# Reshaping a minibinder against PTS sugar transporter subunit IIA

The target is PTS sugar transporter subunit IIA from Bacillales, or possibly one domain of it. IIA proteins relay a phosphoryl group during bacterial sugar uptake.

Target sequence: MLPLSEEVIRLDADAESPIDAIRIAGNLLVQAGKVELAYVESMVQAFQELGAYFVIAPGIALPHSRPDETVKEVCLSLVRLNQPVVFGHPKNDPVQLVCAIAGVDKKAHIQMLRSLASILSDEAKLNEIMRATTADHVLSTMQHS

The site combines target helices, including L50 and the stretch from K106 to A117, with target loops carrying Y53, I56, H64, R66 and H89 to K91. The binder has 63 residues and meets this surface with strands, loops and a helix.

Starting binder: MNEYIELEFEGEIFYIEENEGGFYYVRPEPDDNFILFSLYLEGDKTDEKIKKKAKKILEHILR

A model of the two together, with the target as the first chain:
């Protein structure tokens, strides 16, 4: 079960750039007390240095950084963008769904990425998330098996 | 099954697969649909350059 709650879901965000999108998604985790601001800046720096490595499916970005002391607990956010954003991936752009992910260790980090990717690869569940108008709808979709 | 490049990182093997469009998917299992990350290289794409960039990404996300 993914550690998702209403406070880290935003369905109407406007991002002016890929860096802005990463910060919107990461700042939800900061506001919820789950990560420090330095974790968000680590994700931004990784994008600037390494490119769109976390854009692993059409329209979907899963920004993340190494688990360290800036991560207080395993967490993720979910942000749907009103306008898609180009991250620079040769095939999967533009991005409309951004989920920032933080794990407390390597195993938790990989397992959460795997769990989220599994849900988002389910076409019916992805369609529900993309058309949802409330966070409760997203939560219900994400927690059904 | 597609051909892949194997990369050892901190005692584990990761599998790098070239895809249409000249980018690569990296997976912790060779026959799994789970993609851990993707990468693209500018210029000449040798196995050594591909592994080097994949290692940098792994260091960032797992180390």
């Amino acid at each position: 079960m993914l550690p998702l709650s209403e406070e880290v879901i935003r369905l109407d965000a406007d991002a002016e750039s890929p860096i802005d999108a990463i910060r919107i998604a990461g700042n939800l985790l900061v506001q919820a007390g789950k990560v420090e601001l330095a974790y968000v800046e680590s994700m931004v720096q990784a994008f600037q240095e390494l490119g769109a490595y976390f854009v692993i499916a059409p329209g979907i970005a899963l920004p993340h950084s190494r688990p360290d002391e800036t991560v207080k607990e395993v967490c993720l956010s979910l942000v749907r963008l009103n306008q898609p954003v180009v991250f620079g991936h040769p095939k999967n752009d533009p991005v409309q769904l951004v989920c920032a992910i933080a794990g407390v260790d390597k195993k938790a980090h990989i397992q959460m990425l795997r769990s989220l990717a599994s849900i988002l690869s389910d076409e019916a569940k992805l369609n529900e998330i993309m058309r949802a108008t409330t966070a409760d709808h997203v939560l219900s979709t994400m927690q059904h098996s | 099954m597609n051909e892949y490049i194997e990369l050892e990182f901190e005692g584990e093997i990761f599998y790098i697969e070239e895809n249409e469009g000249g980018f690569y998917y990296v997976r912790p299992e060779p026959d799994d649909n789970f993609i851990l990350f993707s990468l693209y290289l500018e210029g000449d794409k040798t196995d050594e350059k591909i592994k080097k960039k994949a290692k940098k990404i792994l260091e960032h996300i797992l180390r």

All structures and outcomes here are computed, not measured: a structure prediction model rates each variant's interface. Each round makes several changes to the template, the best design so far, so individual effects can only be inferred. Changed positions always belong to the binder.

## Round 1: E10->V/F23->Y/L36->I/H60->Y

E10 forms a salt bridge with target K106, F23 rests on target H89 to K91, L36 grazes target I56, and H60 hydrogen-bonds to target S65 and R66. How do these replacements fare?

Prediction: Affinity is much lower in the model. V10 loses the salt bridge, Y23 holds only target P90, and Y60 trades its hydrogen bonds for helix packing. The lost polar contacts may contribute.

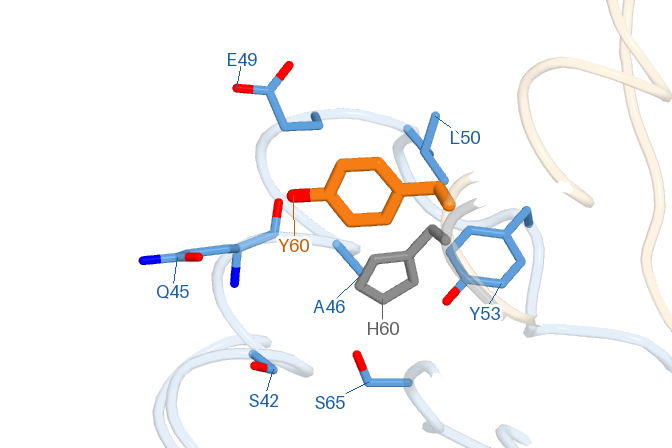
H60->Y near target A46, E49, L50 and S65, with the old side chain gray, the new one orange and the target blue. Only one of the repeated predictions is pictured each time, with dashes for its possible hydrogen bonds; some don't hold up in repeat predictions, and the text doesn't count them.

## Round 2: E10->D/Y40->H/R63->Q

Loop residue E10 pairs with target K106, Y40 leans on target P90, and R63 brushes target R66. What happens with smaller side chains?

Prediction: The variant ranks higher and becomes the template. These contacts all persist, so they explain little. Removing a positive charge near target R66 might help.

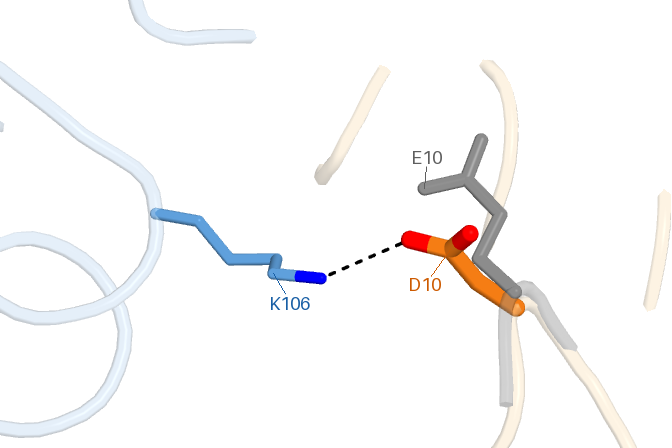
E10->D beside target K106.

## Round 3: P28->V/D32->M/I35->V

In the binder's loop, P28 skims target R114, D32 makes a salt bridge to it, and I35 sits against target I56. Do nonpolar substitutes suit?

Prediction: They are expected to be very damaging. M32 cannot pair with target R114, and although binder E29 takes over, that is not enough. Replacing proline may also loosen the loop.

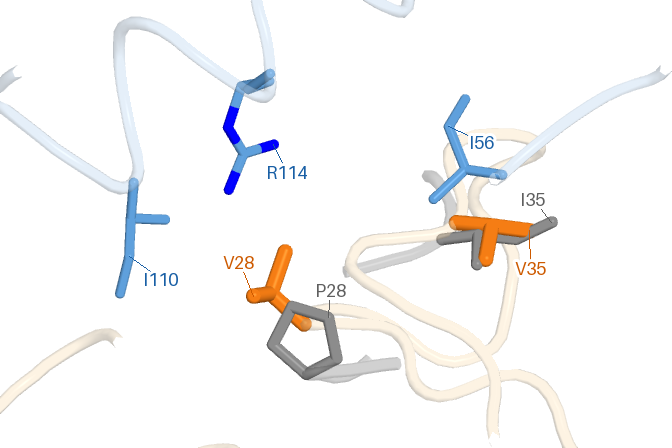
I35->V and P28->V with target I56, I110 and R114.

## Round 4: Y25->Q/E29->W/S38->D

Y25 hydrogen-bonds to target N92, and E29 lies near target R114. Strand residue S38 bonds to target Y53, V55 and H89. Which way does affinity move?

Prediction: Modelled affinity is lower. W29 gains packing on target I110 and R114, but Q25 disengages and D38 loses the V55 backbone bond. A carboxylate may fit poorly so close to the target's backbone.

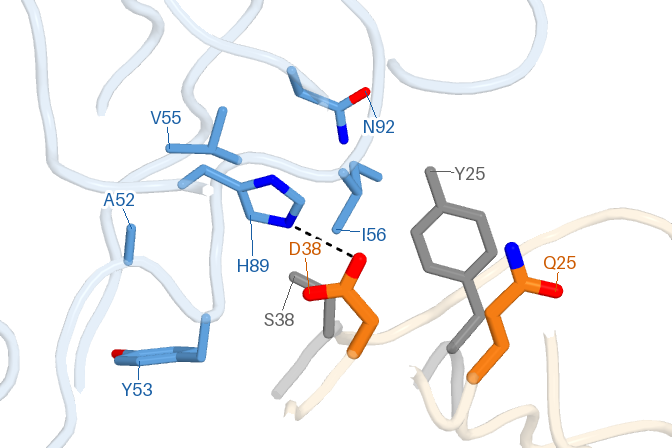
S38->D and Y25->Q near target Y53, V55, H89 and N92.

## Round 5: K56->L/I57->L/E59->S/Q63->T

On the binder's helix, K56 grazes target L50, I57 covers target L50 and Y53, and E59 makes a backbone bond to target R66, which Q63 also approaches. What does this set do?

Prediction: It is less likely to bind, by the model. L56 packs more closely and T63 bonds to target R66, but binder Y25 and S38 lose their bonds to target N92 and V55. The cause is unclear.

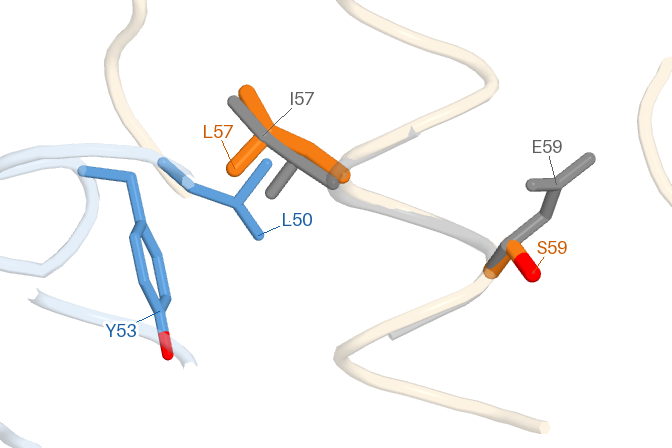
I57->L and E59->S with target L50 and Y53.

## Round 6: F23->L/S38->T/L39->M/E59->R

F23 lies across target H89 to K91, S38 bonds to target Y53, V55 and H89, L39 has no lasting contact, and E59 holds target R66 through a backbone bond. What follows?

Prediction: Predicted affinity is higher, and all four changes are carried forward. T38 gives up the V55 bond but packs on target I56, plausibly through its extra methyl. L23 keeps target H89 and K91, and binder N19 gains a hydrogen bond to K91.

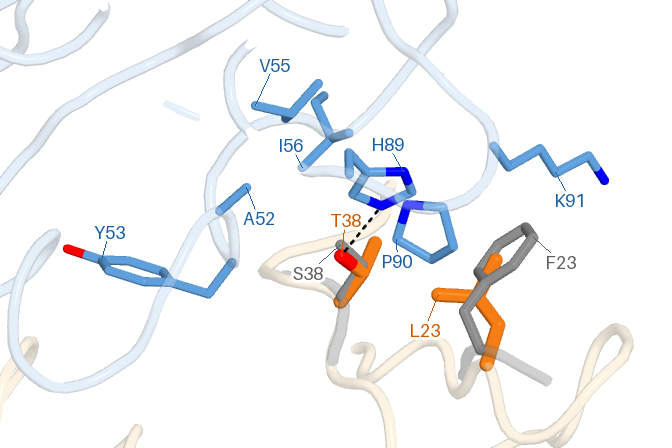
S38->T and F23->L among target Y53, I56, H89 and K91.

## Round 7: N19->M/E29->D/T38->S

N19 bonds to target K91, E29 only nears target R114, and T38 presses on target I56. How much do these contacts matter?

Prediction: The changes are tolerated in the model, ranking about level, and the template stays. The contacts go, while S38 retains the bonds to target Y53 and H89. The threonine methyl alone therefore seems unlikely to explain round 6.

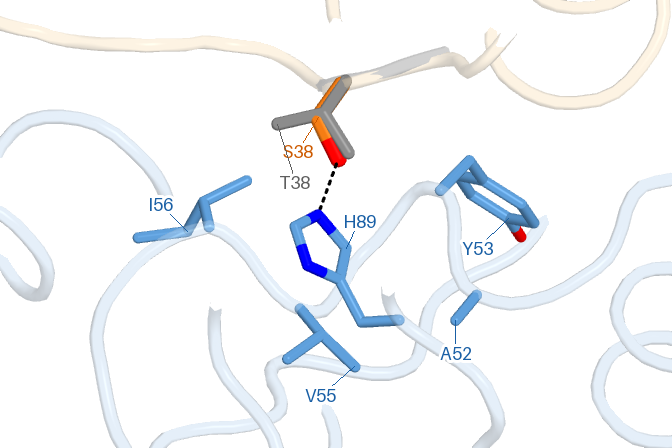
T38->S near target Y53, I56 and H89.

## Round 8: D10->Y/F34->D/L36->I

D10 pairs with target K106, F34 spreads over target L113, R114 and A117, and L36 lightly touches the hydrophobic surface nearby. Can an acid and a ring change places?

Prediction: This design ranks far lower. Y10 loses contact, while D34 forms a salt bridge with target R114 but abandons L113 and A117. The new ion pair probably cannot replace that nonpolar cover.

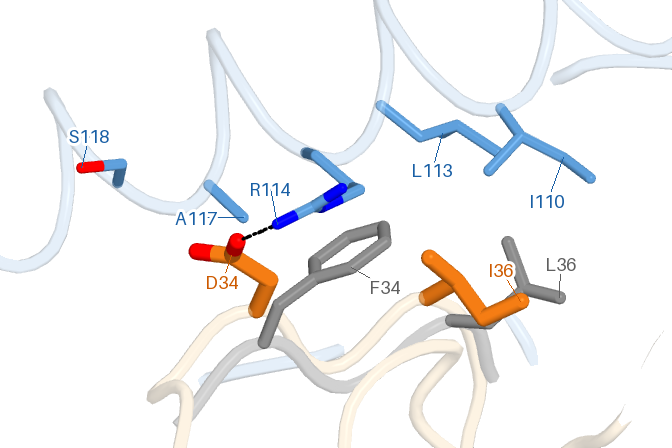
F34->D and L36->I facing target L113, R114 and A117.

## Round 9: E12->D/H40->E/H60->F

E12 is just within reach of target K106, H40 rests on target P90, and H60 now bonds to target E49 and packs on L50. How does the model respond?

Prediction: Computed affinity is about unchanged, so the template is kept. D12 forms a salt bridge with target K106, E40 stays on P90, and F60 covers A46, E49 and L50. Ring packing may offset the lost hydrogen bond.

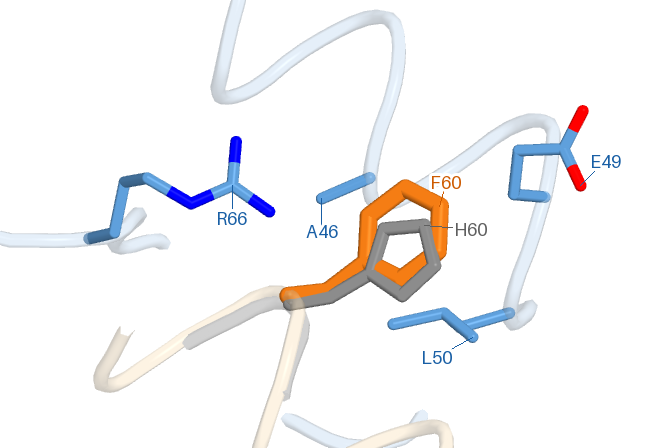
H60->F with target A46, E49, L50 and R66.

## Round 10: L23->F/Y25->L/L36->T

All three are strand residues: L23 contacts target H89 and K91, Y25 brushes K91, and L36 skims target I56 and L113. What is the effect?

Prediction: Binding is far less likely, by the model, which cannot place the binder with confidence. No contacts can be read. F23 was present in earlier templates, so suspicion falls more on positions 25 and 36.

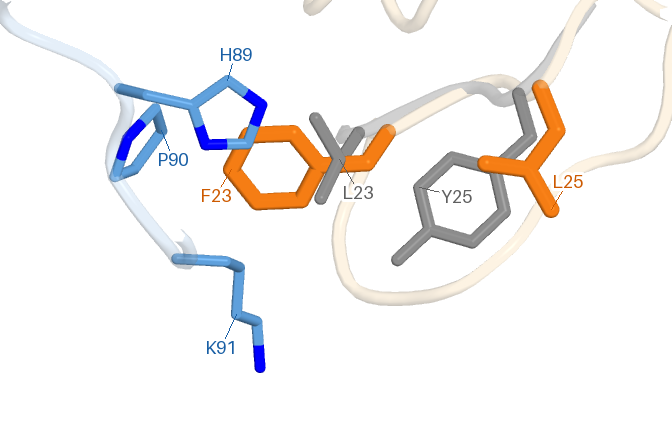
L23->F and Y25->L with target H89, P90 and K91.

## Round 11: D32->E/F37->W/H60->D

D32 pairs with target R114, F37 packs against target Y53, and H60 meets target E49 and L50. Do a longer acid, a larger ring and a new charge fit?

Prediction: Expected affinity falls sharply. E32 loses its partner. W37 reaches target H64 and L113, while binder F34 leaves L113 and I57 leaves Y53, suggesting crowding. D60 may also be repelled by target E49.

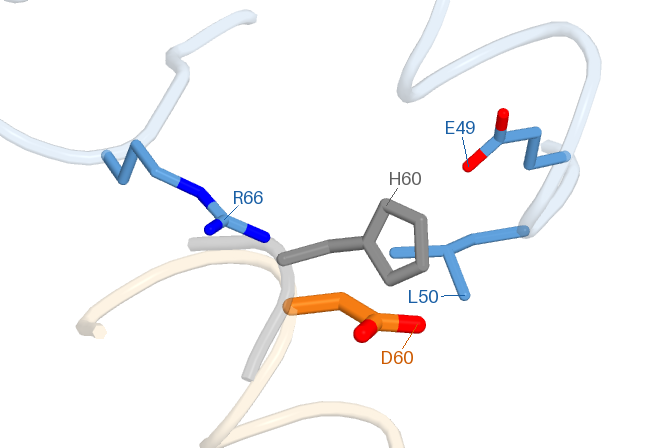
H60->D near target E49, L50 and R66.

## Round 12: D10->E/L23->Q/D32->E/T38->F

D10 and D32 pair with target K106 and R114, respectively. L23 and T38 both meet target H89, T38 by a hydrogen bond. Is there room for larger side chains?

Prediction: The variant ranks lower. Both salt bridges survive, but Q23 shifts to target P90, and F38 replaces the H89 bond with packing. Position 38 may prefer a small hydroxyl side chain.

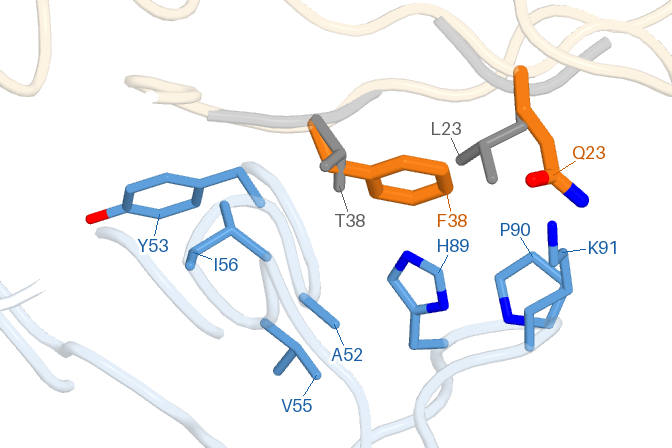
T38->F and L23->Q around target Y53, H89, P90 and K91.

## Round 13: L36->D/F37->L/H60->F/Q63->S

L36 grazes target I56 and L113, F37 lies on target Y53, H60 meets target E49 and L50, and Q63 makes a backbone bond to target R66. Where does this combination land?

Prediction: It is predicted to be highly damaging, and the docking is uncertain. F60 was tolerated in round 9, so a charge in hydrophobic surroundings at 36 or the missing ring at 37 is a likelier cause.

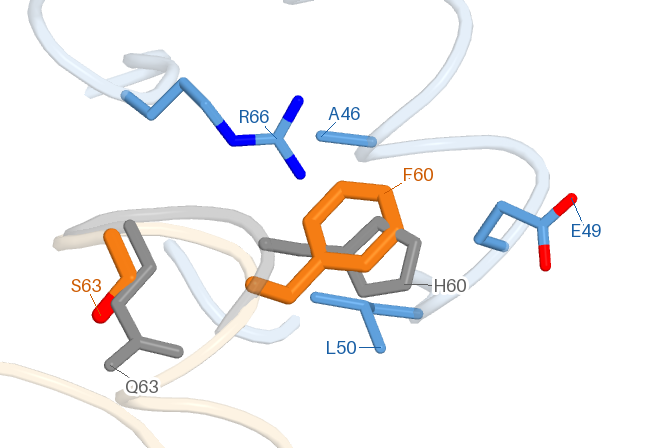
H60->F and Q63->S with target A46, E49, L50 and R66.

## Round 14: D10->N/F34->V/R59->Q

D10 pairs with target K106, F34 covers target L113, R114 and A117, and R59 makes a backbone bond to target R66. What comes of removing both charges and the ring?

Prediction: Predicted affinity is much lower. N10 and Q59 keep only faint contact, and V34 no longer reaches target A117. As in round 8, charge at 10 and bulk at 34 go together, and either could matter.

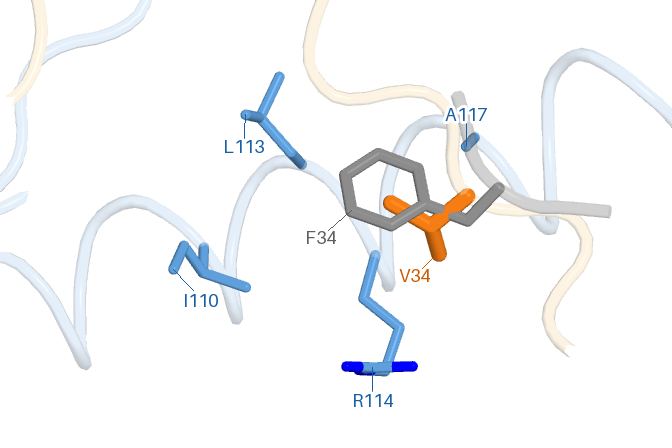
F34->V facing target L113, R114 and A117.

## Round 15: D10->L/E29->K/I61->E/L62->H

D10 pairs with target K106, and E29 sits near target R114. On the helix, I61 packs against target Y53 and H64, and L62 against target K106 and I110. Does redistributing polarity help?

Prediction: The design is much less likely to bind, by the model. L10 disengages, and K29 brings like charge to target R114. E61 and H62 make hydrogen bonds, which probably fail to repay the lost hydrophobic packing.

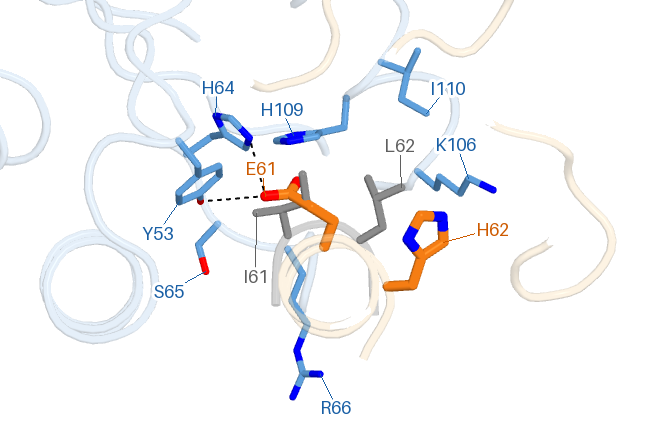
I61->E and L62->H among target Y53, H64, K106 and I110.

## Round 16: E12->D/E29->D/I57->H

E12 and E29 only fringe target K106 and R114, respectively, while I57 packs on target L50 and Y53. What do shorter acids and an imidazole bring?

Prediction: The set is predicted to be advantageous and becomes the template. D12 joins binder D10 in pairing with target K106, D29 stays peripheral, and H57 keeps the packing. Each shorter acid has appeared in a neutral round, hinting at H57 or the combination, though neither explanation is isolated.

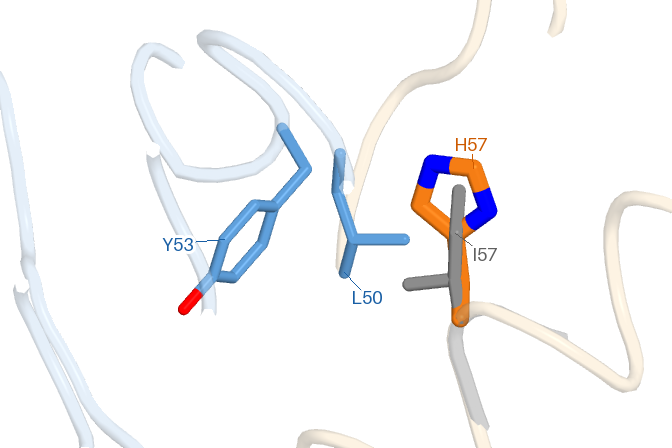
I57->H against target L50 and Y53.

## Round 17: N19->Q/L23->Q/I61->Y/Q63->M

N19 bonds to target K91, L23 packs on target H89 and K91, I61 nestles against target Y53 and H64, and Q63 brushes target R66. Will bigger side chains be accommodated?

Prediction: The model ranks this far lower. Q19 loses its bond and Q23 leaves target H89. Y61 extends to target S65, while binder R59 loses its bond to R66, so the ring may displace the helix.

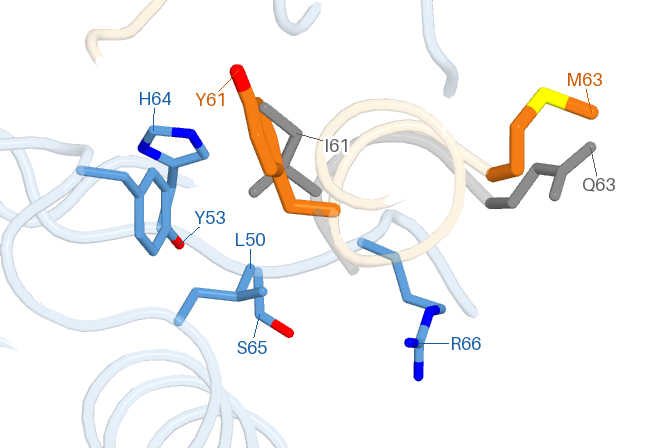
I61->Y and Q63->M near target Y53, H64, S65 and R66.

## Round 18: E20->D/F34->M/L36->N

E20 forms a salt bridge with target K91, F34 covers target L113, R114 and A117, and L36 lightly touches target I56 and L113. How does this trio compare?

Prediction: Computed affinity drops steeply. D20 keeps the bridge, but M34 moves off target L113 and R114 toward L120 and S121, and N36 bonds to the backbone of target I56. The hydrophobic patch seems to need the original shapes.

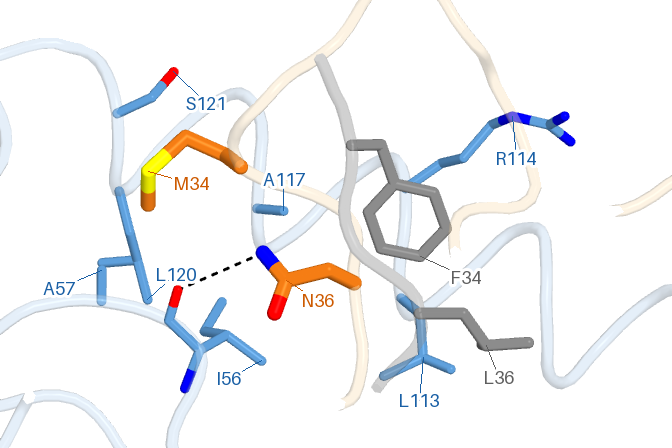
F34->M and L36->N near target I56, L113, A117 and L120.

## What the predictions favor

The best design is the round 16 template, carrying E10->D/E12->D/F23->L/E29->D/S38->T/L39->M/Y40->H/I57->H/E59->R/R63->Q. It ranks far above the start with a confidently modelled interface, though real binding is unknown.

Final binder: MNEYIELEFDGDIFYIEENEGGLYYVRPDPDDNFILFTMHLEGDKTDEKIKKKAKKHLRHILQ

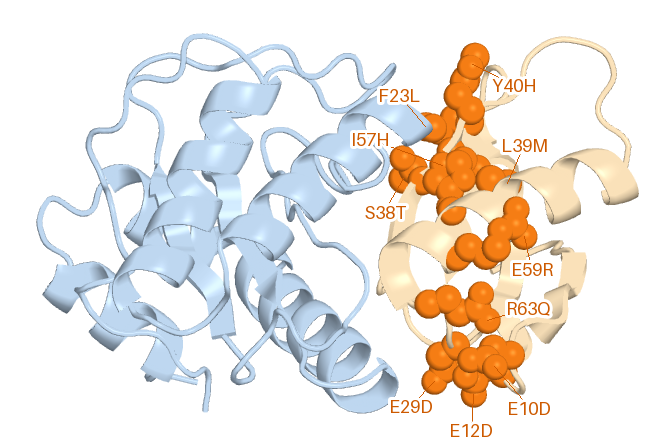
The final complex, with the target pale blue, the binder pale orange and side chains that differ from the start as orange spheres.

The predictions favor acids facing the target's positive rim: binder D10 and D12 at K106, E20 at K91, and D32 at R114. Every variant without an acid at 10 ranks far lower, though always alongside other changes.

Within that rim, they favor closely fitted nonpolar side chains: binder F34 on target L113 and A117, I35 on I56, F37 on Y53, L23 on H89 and K91, I61 on Y53 and H64, and L62 on I110. Binder L36 makes little contact, yet every set replacing it fares far worse, even with isoleucine.

Binder position 38 suits threonine or serine, pairing with the backbone of target Y53 and bonding to H89. On the binder's helix, histidines at 57 and 60 cover target L50, with phenylalanine tolerated at 60, while backbone bonds from 59 and 60 hold target R66.

The predictions argue against charges in the hydrophobic patches, larger rings at binder positions 37 and 61, bulk at 38, and like charges beside target R114 or E49. Extra contacts alone do not make a design rank higher.